# Fitting a minibinder to the aromatic face of a restriction endonuclease domain

A loop tryptophan was the landmark of this site, keeping company with tyrosines, phenylalanines and a few polar and charged residues. The target was a restriction endonuclease domain-containing protein from Cyanophyceae, possibly just one domain of it.

Target sequence: MVLWPLKNCPEYWFKVLQTFGLEYPNYKMLAQAKSGNRYIVWYPDSLGIDVGQEVLIDFNDDSWRTIDNPRNGKKSDIAKVSKVN

Starting minibinder, 69 residues: MSSSSKKKAKRIRKKFLKYKDEFRPVLEKAGLDVDDKGEDIMAELGLGNVEKAEEIMREMEELLRKALS

This is the structural model for those sequences.
Amino acid sequence: MVLWPLKNCPEYWFKVLQTFGLEYPNYKMLAQAKSGNRYIVWYPDSLGIDVGQEVLIDFNDDSWRTIDNPRNGKKSDIAKVSKVN
Amino acid sequence: MSSSSKKKAKRIRKKFLKYKDEFRPVLEKAGLDVDDKGEDIMAELGLGNVEKAEEIMREMEELLRKALS
Repeated sequence: MVLWPLKNCPEYWFKVLQTFGLEYPNYKMLAQAKSGNRYIVWYPDSLGIDVGQEVLIDFNDDSWRTIDNPRNGKKSDIAKVSKVN
Repeated sequence: MSSSSKKKAKRIRKKFLKYKDEFRPVLEKAGLDVDDKGEDIMAELGLGNVEKAEEIMREMEELLRKALS
């Protein structure tokens, strides 16, 4: 049995506050944590996300790893993150 | 991030996940949203803000200490 799913790879919901167009090679979104903190997140793959929806972000290996859109099952790695203010 | 800071980040992550698993009912009864704090800790660690993540972790530890006293 593979035990890596049992290592508590934390995933948290973020609300999509704003989406931006593609500036190759990355899409960009403004995401809000439940706490109210806001982050700009760059990602290379189209997710088909809409303002107001929630996405799931995976924090494997102490990094912002992936975004999952639960509405359509699309996923992307995260290229860069910046905290807003 | 330096090797020392990466080691500290791993310790903070492991400690939080352990406390979440062991003390979620106690912490939530005391008014702490454990998932909210976990999200902030992980977000800060992922940005390399180890000191901020440690500060959040200490806040949770203090609340736990009061709740168990």

Nothing here was measured: the structures were computed, and every binding verdict was a prediction from the modelled interface. The binder laid helix 2 across the aromatic surface, including target Trp64, while helix 1 reached target Pro10 and Asp62. A script made each variant from the best design so far, the parent sequence, against which it was then judged.

## 1. E39Q and K52E

Here E39Q with K52E greatly raised predicted binding. Like the glutamate, binder Gln39 rested against target Tyr12, Phe14 and Ala33 and hydrogen-bonded to the Lys34 backbone, but it also bonded to the Trp13 backbone. An amide can donate hydrogen bonds where a carboxylate only accepts, a plausible source of the gain. Position 52, on helix 3, made no lasting contact either way, though its share was not isolated. Both replacements were kept.

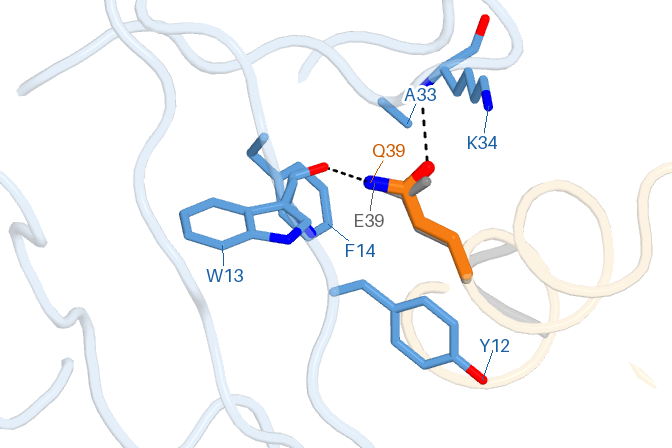
E39Q, with the old side chain gray, the new one orange, and target Tyr12, Trp13, Phe14, Ala33 and Lys34 blue. Each close-up shows one of several predicted models, with close polar atoms joined by dashes; a bond that most other predictions lack is treated as absent in the text.

## 2. F16D and G38L

By the model's reckoning, the F16D and G38L variant bound far more weakly than the parent sequence. Binder Phe16 and Gly38 had only grazed target Tyr12, and the variant could not be placed reliably. Burying a charge or crowding the glycine's space may have disturbed the binder's own helices.

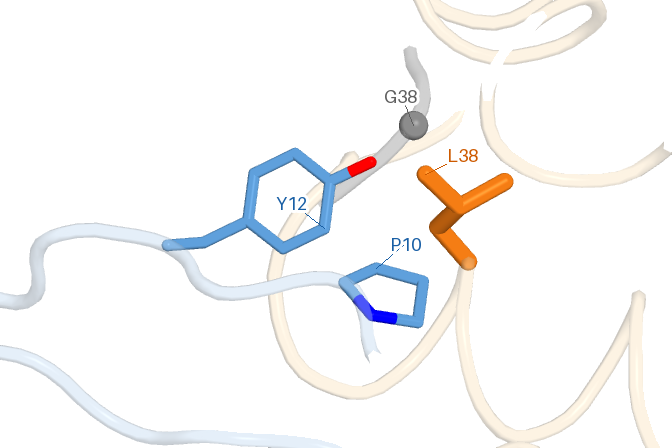
G38L laid onto the earlier pose, beside target Pro10 and Tyr12.

## 3. A9H and A43V

For A9H with A43V, the predicted verdict was a severely impaired binder. Binder Ala9 had been peripheral, near target Asp62, whereas Ala43 had nestled against target Tyr39 and Trp64, its backbone hydrogen-bonded to the tryptophan. No dependable pose emerged, but branched valine may have been too wide for that spot.

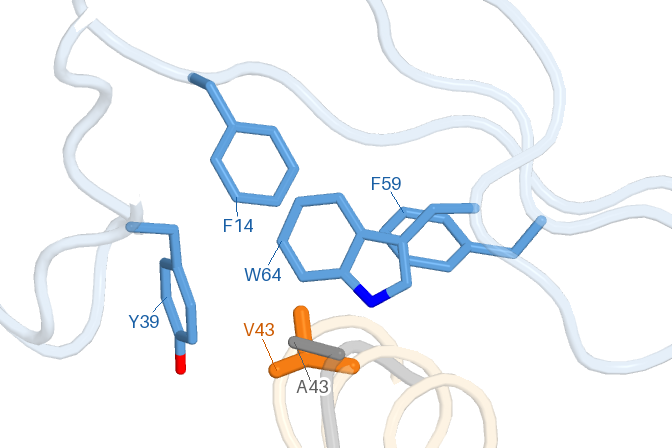
A43V among target Phe14, Tyr39, Phe59 and Trp64.

## 4. E44S and L45E

Together, E44S and L45E sharply lowered predicted binding. Binder Ser44 gave up the salt bridge to target Lys83, and Glu45 brought a negative charge close to target Asp62. Binder Asp33 also lost its bridge to target Lys34. These electrostatic costs probably outweighed new packing between binder Leu47 and target Trp64.

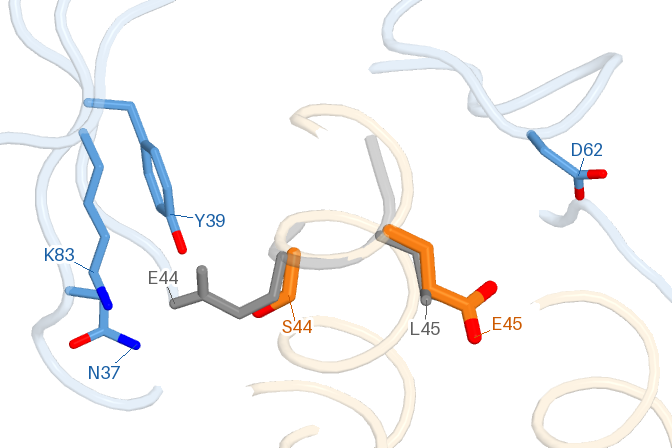
E44S and L45E with target Asn37, Tyr39, Asp62 and Lys83.

## 5. A43W and E44Y

The model rated the A43W and E44Y variant a weaker binder than the parent sequence. The binder sat differently, with its Trp43 against target Lys7 and Cys9 and its Tyr44 without a regular partner. Most likely the indole could not fit where alanine had, and the lost bridge to target Lys83 may have added to the cost.

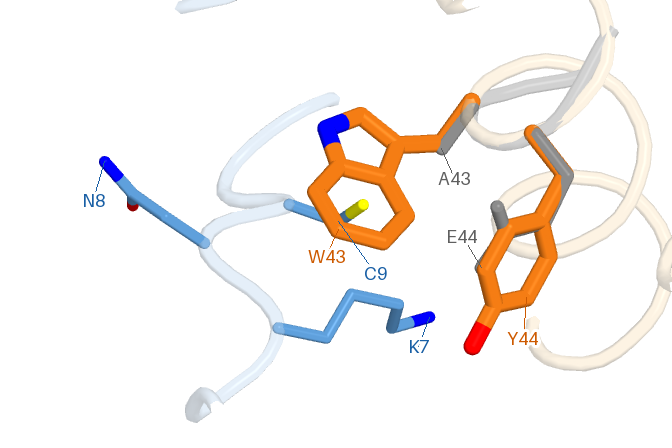
A43W and E44Y near target Lys7, Asn8 and Cys9, with the old binder laid onto the new pose.

## 6. L45I

For L45I, the computed verdict was a roughly equivalent binder. Isoleucine leaned on target Asp62, which leucine had only brushed, but a hydrocarbon presumably gained little from meeting an acidic residue. The parent sequence kept Leu45.

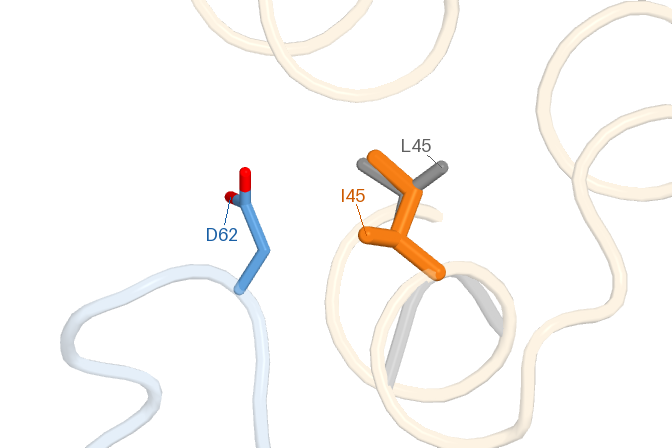
L45I beside target Asp62.

## 7. L17E and M42Y

Here L17E with M42Y raised predicted binding. Binder Tyr42 took over methionine's contacts with target Pro10, Tyr12 and Phe59, ring-shaped neighbours that should suit an aromatic side chain. Position 17 lost its faint contact with target Asn8 and Pro10, and binder Asp33 its salt bridge to target Lys34. The tyrosine offered the more obvious explanation, but neither replacement was tested alone. Both were carried forward.

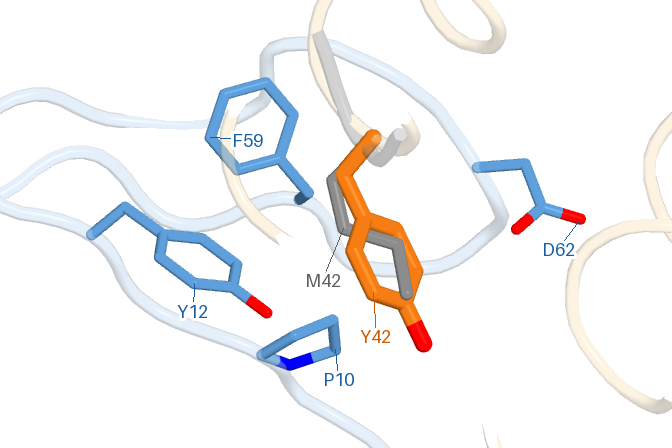
M42Y with target Pro10, Tyr12, Phe59 and Asp62.

## 8. Q39Y and G46R

By the model's estimate, the Q39Y and G46R variant was a much weaker binder than the parent sequence. Its placement was too uncertain to read contacts from. Tyrosine probably could not reproduce glutamine's bonds to the target backbone, and arginine added bulk where binder Gly46 had skimmed target Asp62, Ser63 and Trp64.

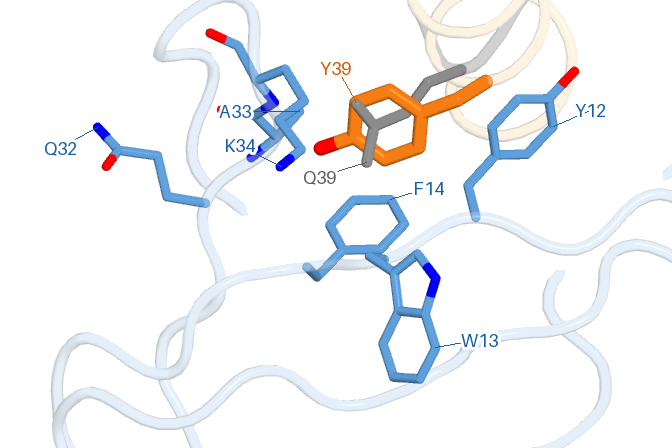
Q39Y laid onto the earlier pose, among target Tyr12, Trp13, Phe14, Ala33 and Lys34.

## 9. Q39R and L45N

The prediction for Q39R with L45N was a badly impaired binder, again without a trustworthy pose. Arginine may have been too long for the glutamine's niche beside target Trp13 and Lys34. Asparagine, a poorer helix former than leucine, could also have loosened helix 2.

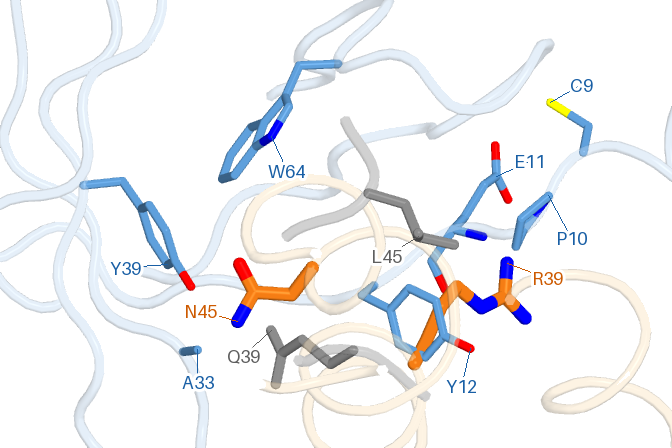
Q39R and L45N laid onto the earlier pose, with target residues including Pro10, Tyr12, Ala33, Tyr39 and Trp64.

## 10. E28K

On its own, E28K raised predicted binding and joined the parent sequence. Neither side chain at this helix 1 position engaged the target consistently, so the contacts did not explain the gain. An effect on overall charge or on the binder's own fold was possible.

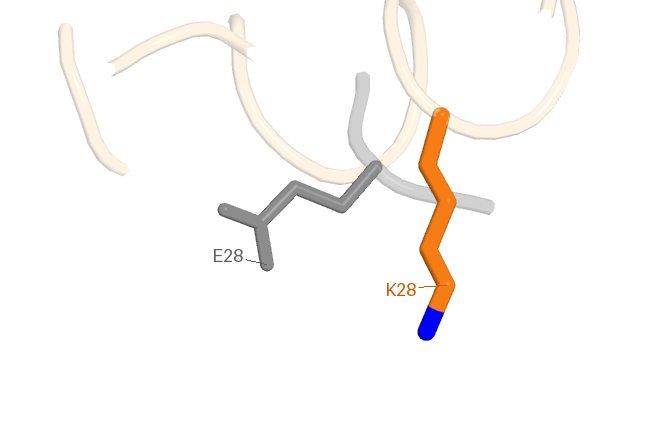
E28K, with no target residue near enough to draw.

## 11. R13H and G38M

In the model, the R13H and G38M variant bound far more weakly than the parent sequence. Binder Arg13 had lain against target Asp62 in a salt bridge, whereas the shorter, mostly neutral histidine scarcely reached it. Binder Met38 gained packing against target Tyr12, and binder Glu44 a hydrogen bond to target Tyr39. The lost bridge was a likely cause, though bulk at position 38 remained suspect too.

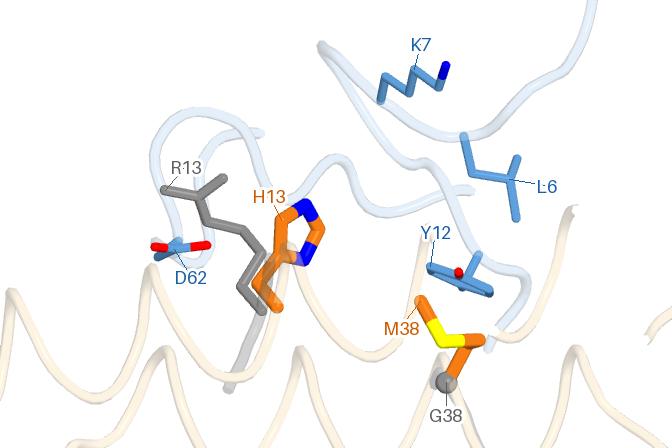
R13H and G38M with target Leu6, Lys7, Tyr12 and Asp62.

## 12. K10R and Q39E

For K10R with Q39E, the modelled verdict was an impaired binder. Binder position 10 stayed at the fringe of target Asp62. Restoring glutamate at 39 preserved the packing but removed the hydrogen bond to the target's Trp13 backbone. This mirrored the first variant and strengthened the case for the amide, without excluding a cost from the arginine.

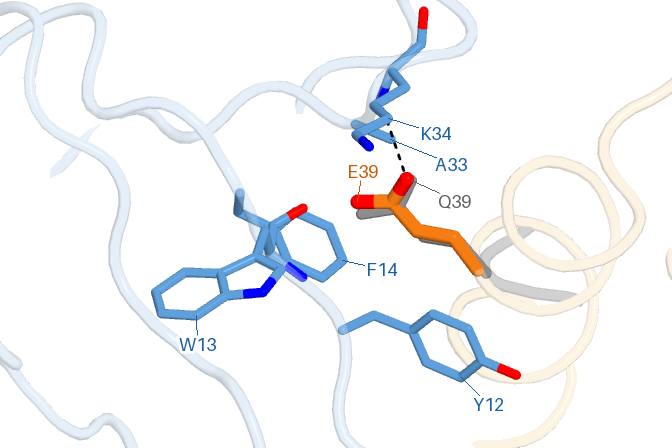
Q39E with target Tyr12, Trp13, Phe14, Ala33 and Lys34.

## 13. K10R and A43N

Here K10R with A43N steeply lowered predicted binding. Binder Asn43 kept alanine's contacts, and even added packing against target Phe14 and a hydrogen bond to target Tyr39. However, binder Arg13 swapped its salt bridge from target Asp62 to Asp61, which binder Arg10 now grazed. Accommodating a larger, polar group among the aromatic rings may have cost more than the added contacts repaid.

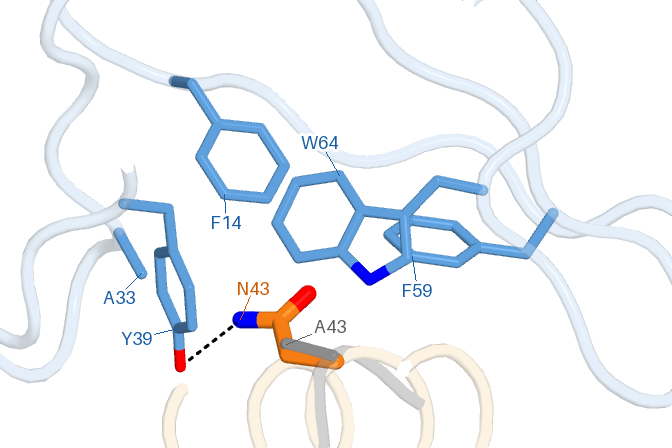
A43N among target Phe14, Ala33, Tyr39, Phe59 and Trp64.

## 14. Y42I and L45N

The Y42I and L45N variant was computed to be a far weaker binder than the parent sequence, and no convincing arrangement was found. Isoleucine probably could not cover target Pro10, Tyr12 and Phe59 as tyrosine or the longer methionine had. Asparagine at binder position 45 again clouded the attribution.

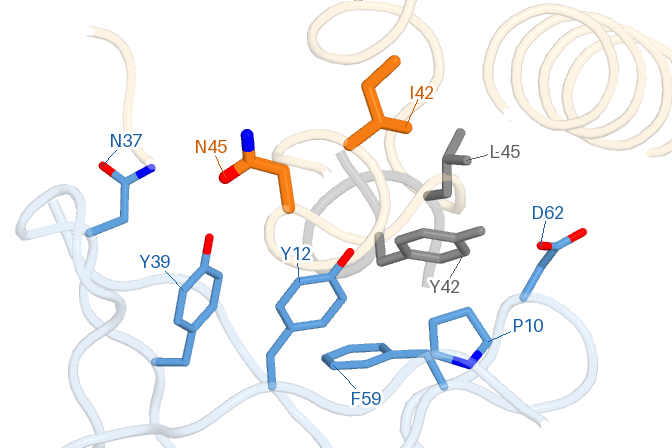
Y42I and L45N laid onto the earlier pose, with target residues including Pro10, Tyr12, Phe59 and Asp62.

## 15. Y42E and E44L

For Y42E with E44L, the predicted verdict was a greatly impaired binder. The neighbours stayed but the chemistry changed: binder Glu42 put a charge against target Pro10, Tyr12 and Phe59, while binder Leu44 touched target Lys83 without a salt bridge. Either mismatch could have accounted for the drop, despite a new contact between binder Ala43 and target Phe59.

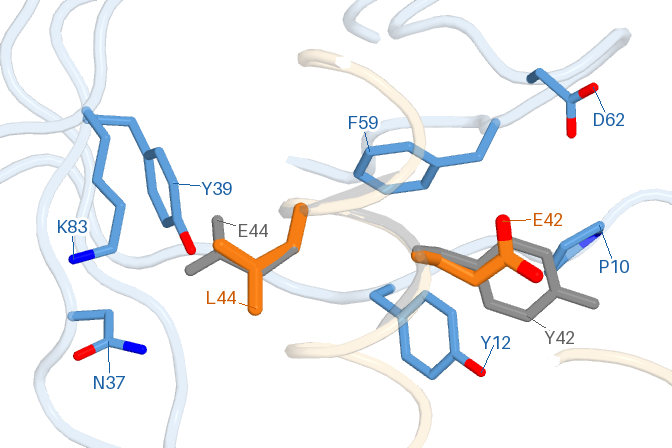
Y42E and E44L with target residues including Pro10, Tyr12, Phe59 and Lys83.

## 16. E17N

Alone, E17N lowered predicted binding by a wide margin. Binder Glu17 had made only glancing contact with target Pro10 in the parent sequence, and asparagine held none, too small a change to explain the result. Glutamate's charge or its greater liking for a helix may have mattered.

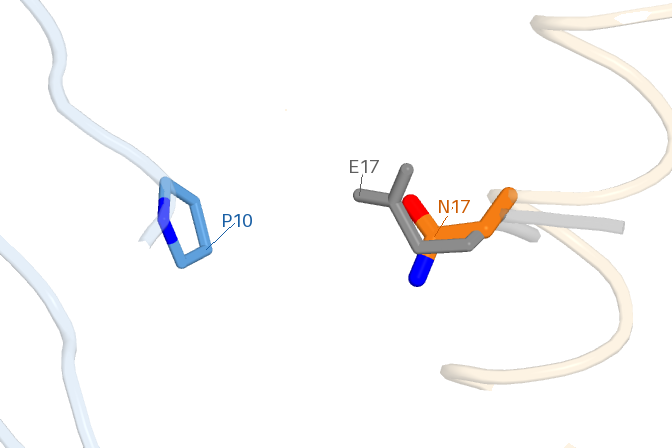
E17N near target Pro10.

## 17. Q39G and L47W

By the model's reckoning, the Q39G and L47W variant bound much more weakly than the parent sequence. Glycine surrendered the glutamine's hydrogen bonds and nearly all its packing. Binder Trp47 lay against target Ser82 and Lys83, leaving leucine's place on target Tyr39 and Val81, perhaps for lack of room. Binder Arg13 also shifted toward target Asp61, and binder Asp40 traded target Asn37 for the Ser35 backbone.

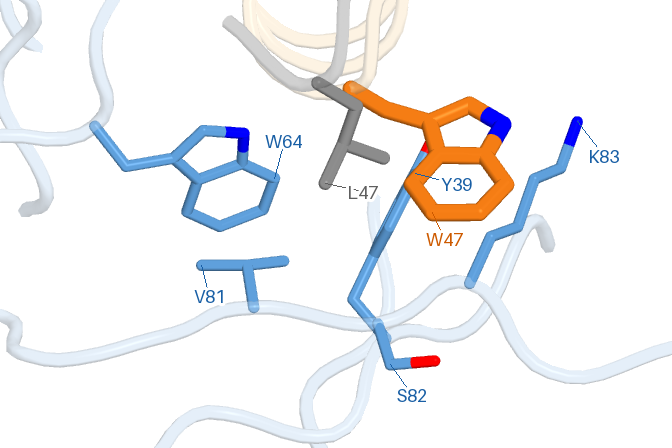
L47W with target Tyr39, Trp64, Val81, Ser82 and Lys83.

## 18. A43G and L45Q

The computed verdict on A43G with L45Q was a severely impaired binder, whose position on the target remained unresolved. Glycine removed the methyl group that had met target Tyr39 and Trp64 and may have made helix 2 more flexible. The glutamine's part could not be separated.

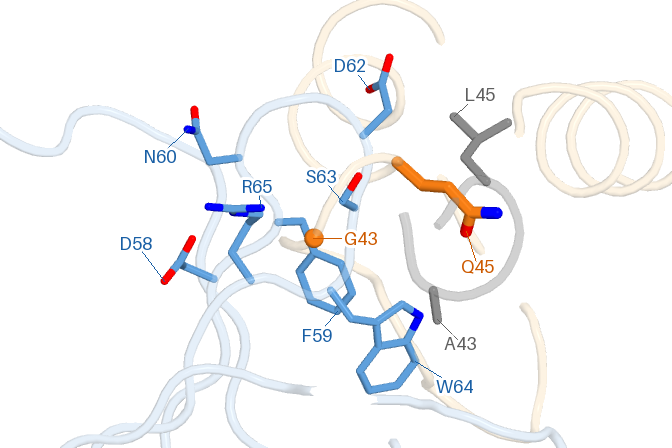
A43G and L45Q laid onto the earlier pose, beside target residues including Phe59, Asp62, Ser63 and Trp64.

## 19. E17D and D40R

Here E17D with D40R greatly lowered predicted binding. Binder Asp40 had hydrogen-bonded to target Ser35 and Asn37; arginine lost those bonds and approached target Lys83, which probably repelled it. Binder Gln39, Tyr42 and Glu44 each shed some packing, despite new contacts from Arg13 and Arg24. Binder Asp17 had no stable partner, but given that position's sensitivity, it may have contributed.

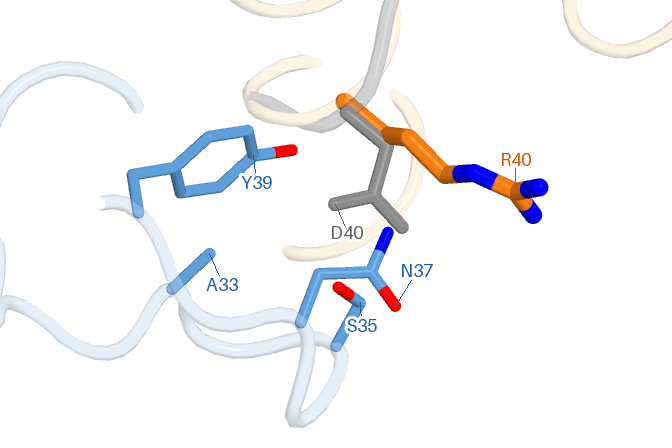
D40R with target Ala33, Ser35, Asn37 and Tyr39.

## What this target wanted

The best design was variant 10, carrying L17E, E28K, E39Q, M42Y and K52E. It was predicted to bind far better than the starting design, with a confidently modelled interface.

Final sequence: MSSSSKKKAKRIRKKFEKYKDEFRPVLKKAGLDVDDKGQDIYAELGLGNVEEAEEIMREMEELLRKALS

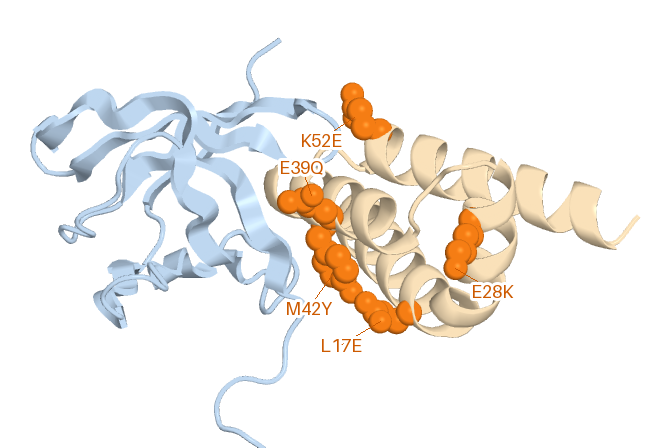
The final complex, with the target pale blue, the binder pale orange and side chains that differ from the start as orange spheres.

The predictions favored a binder anchored by helix 2. Its Gln39 offered an amide to the backbone of target Trp13 and Lys34, and its Tyr42 a large, uncharged side chain to target Pro10, Tyr12 and Phe59. Binder Ala43 fitted against target Tyr39 and Trp64, where every variant with a larger or smaller residue fared worse, and binder Leu47 supplied moderate hydrophobic bulk against target Tyr39 and Val81.

Around that core, the predictions favored complementary polar partners: binder Arg13 for target Asp62, binder Asp40 for target Ser35 and Asn37, and binder Glu44 for target Lys83. Most of these preferences were inferred from paired replacements. Single replacements supported binder Glu17 over asparagine and Lys28 over glutamate, though neither made substantial contact, and allowed either leucine or isoleucine at 45.

The changes to avoid, by the same predictions, were like charges near target Asp62 or Lys83, a charge at binder position 42, loss of the amide at 39 and, less certainly, bulk in place of binder Gly38 or Gly46.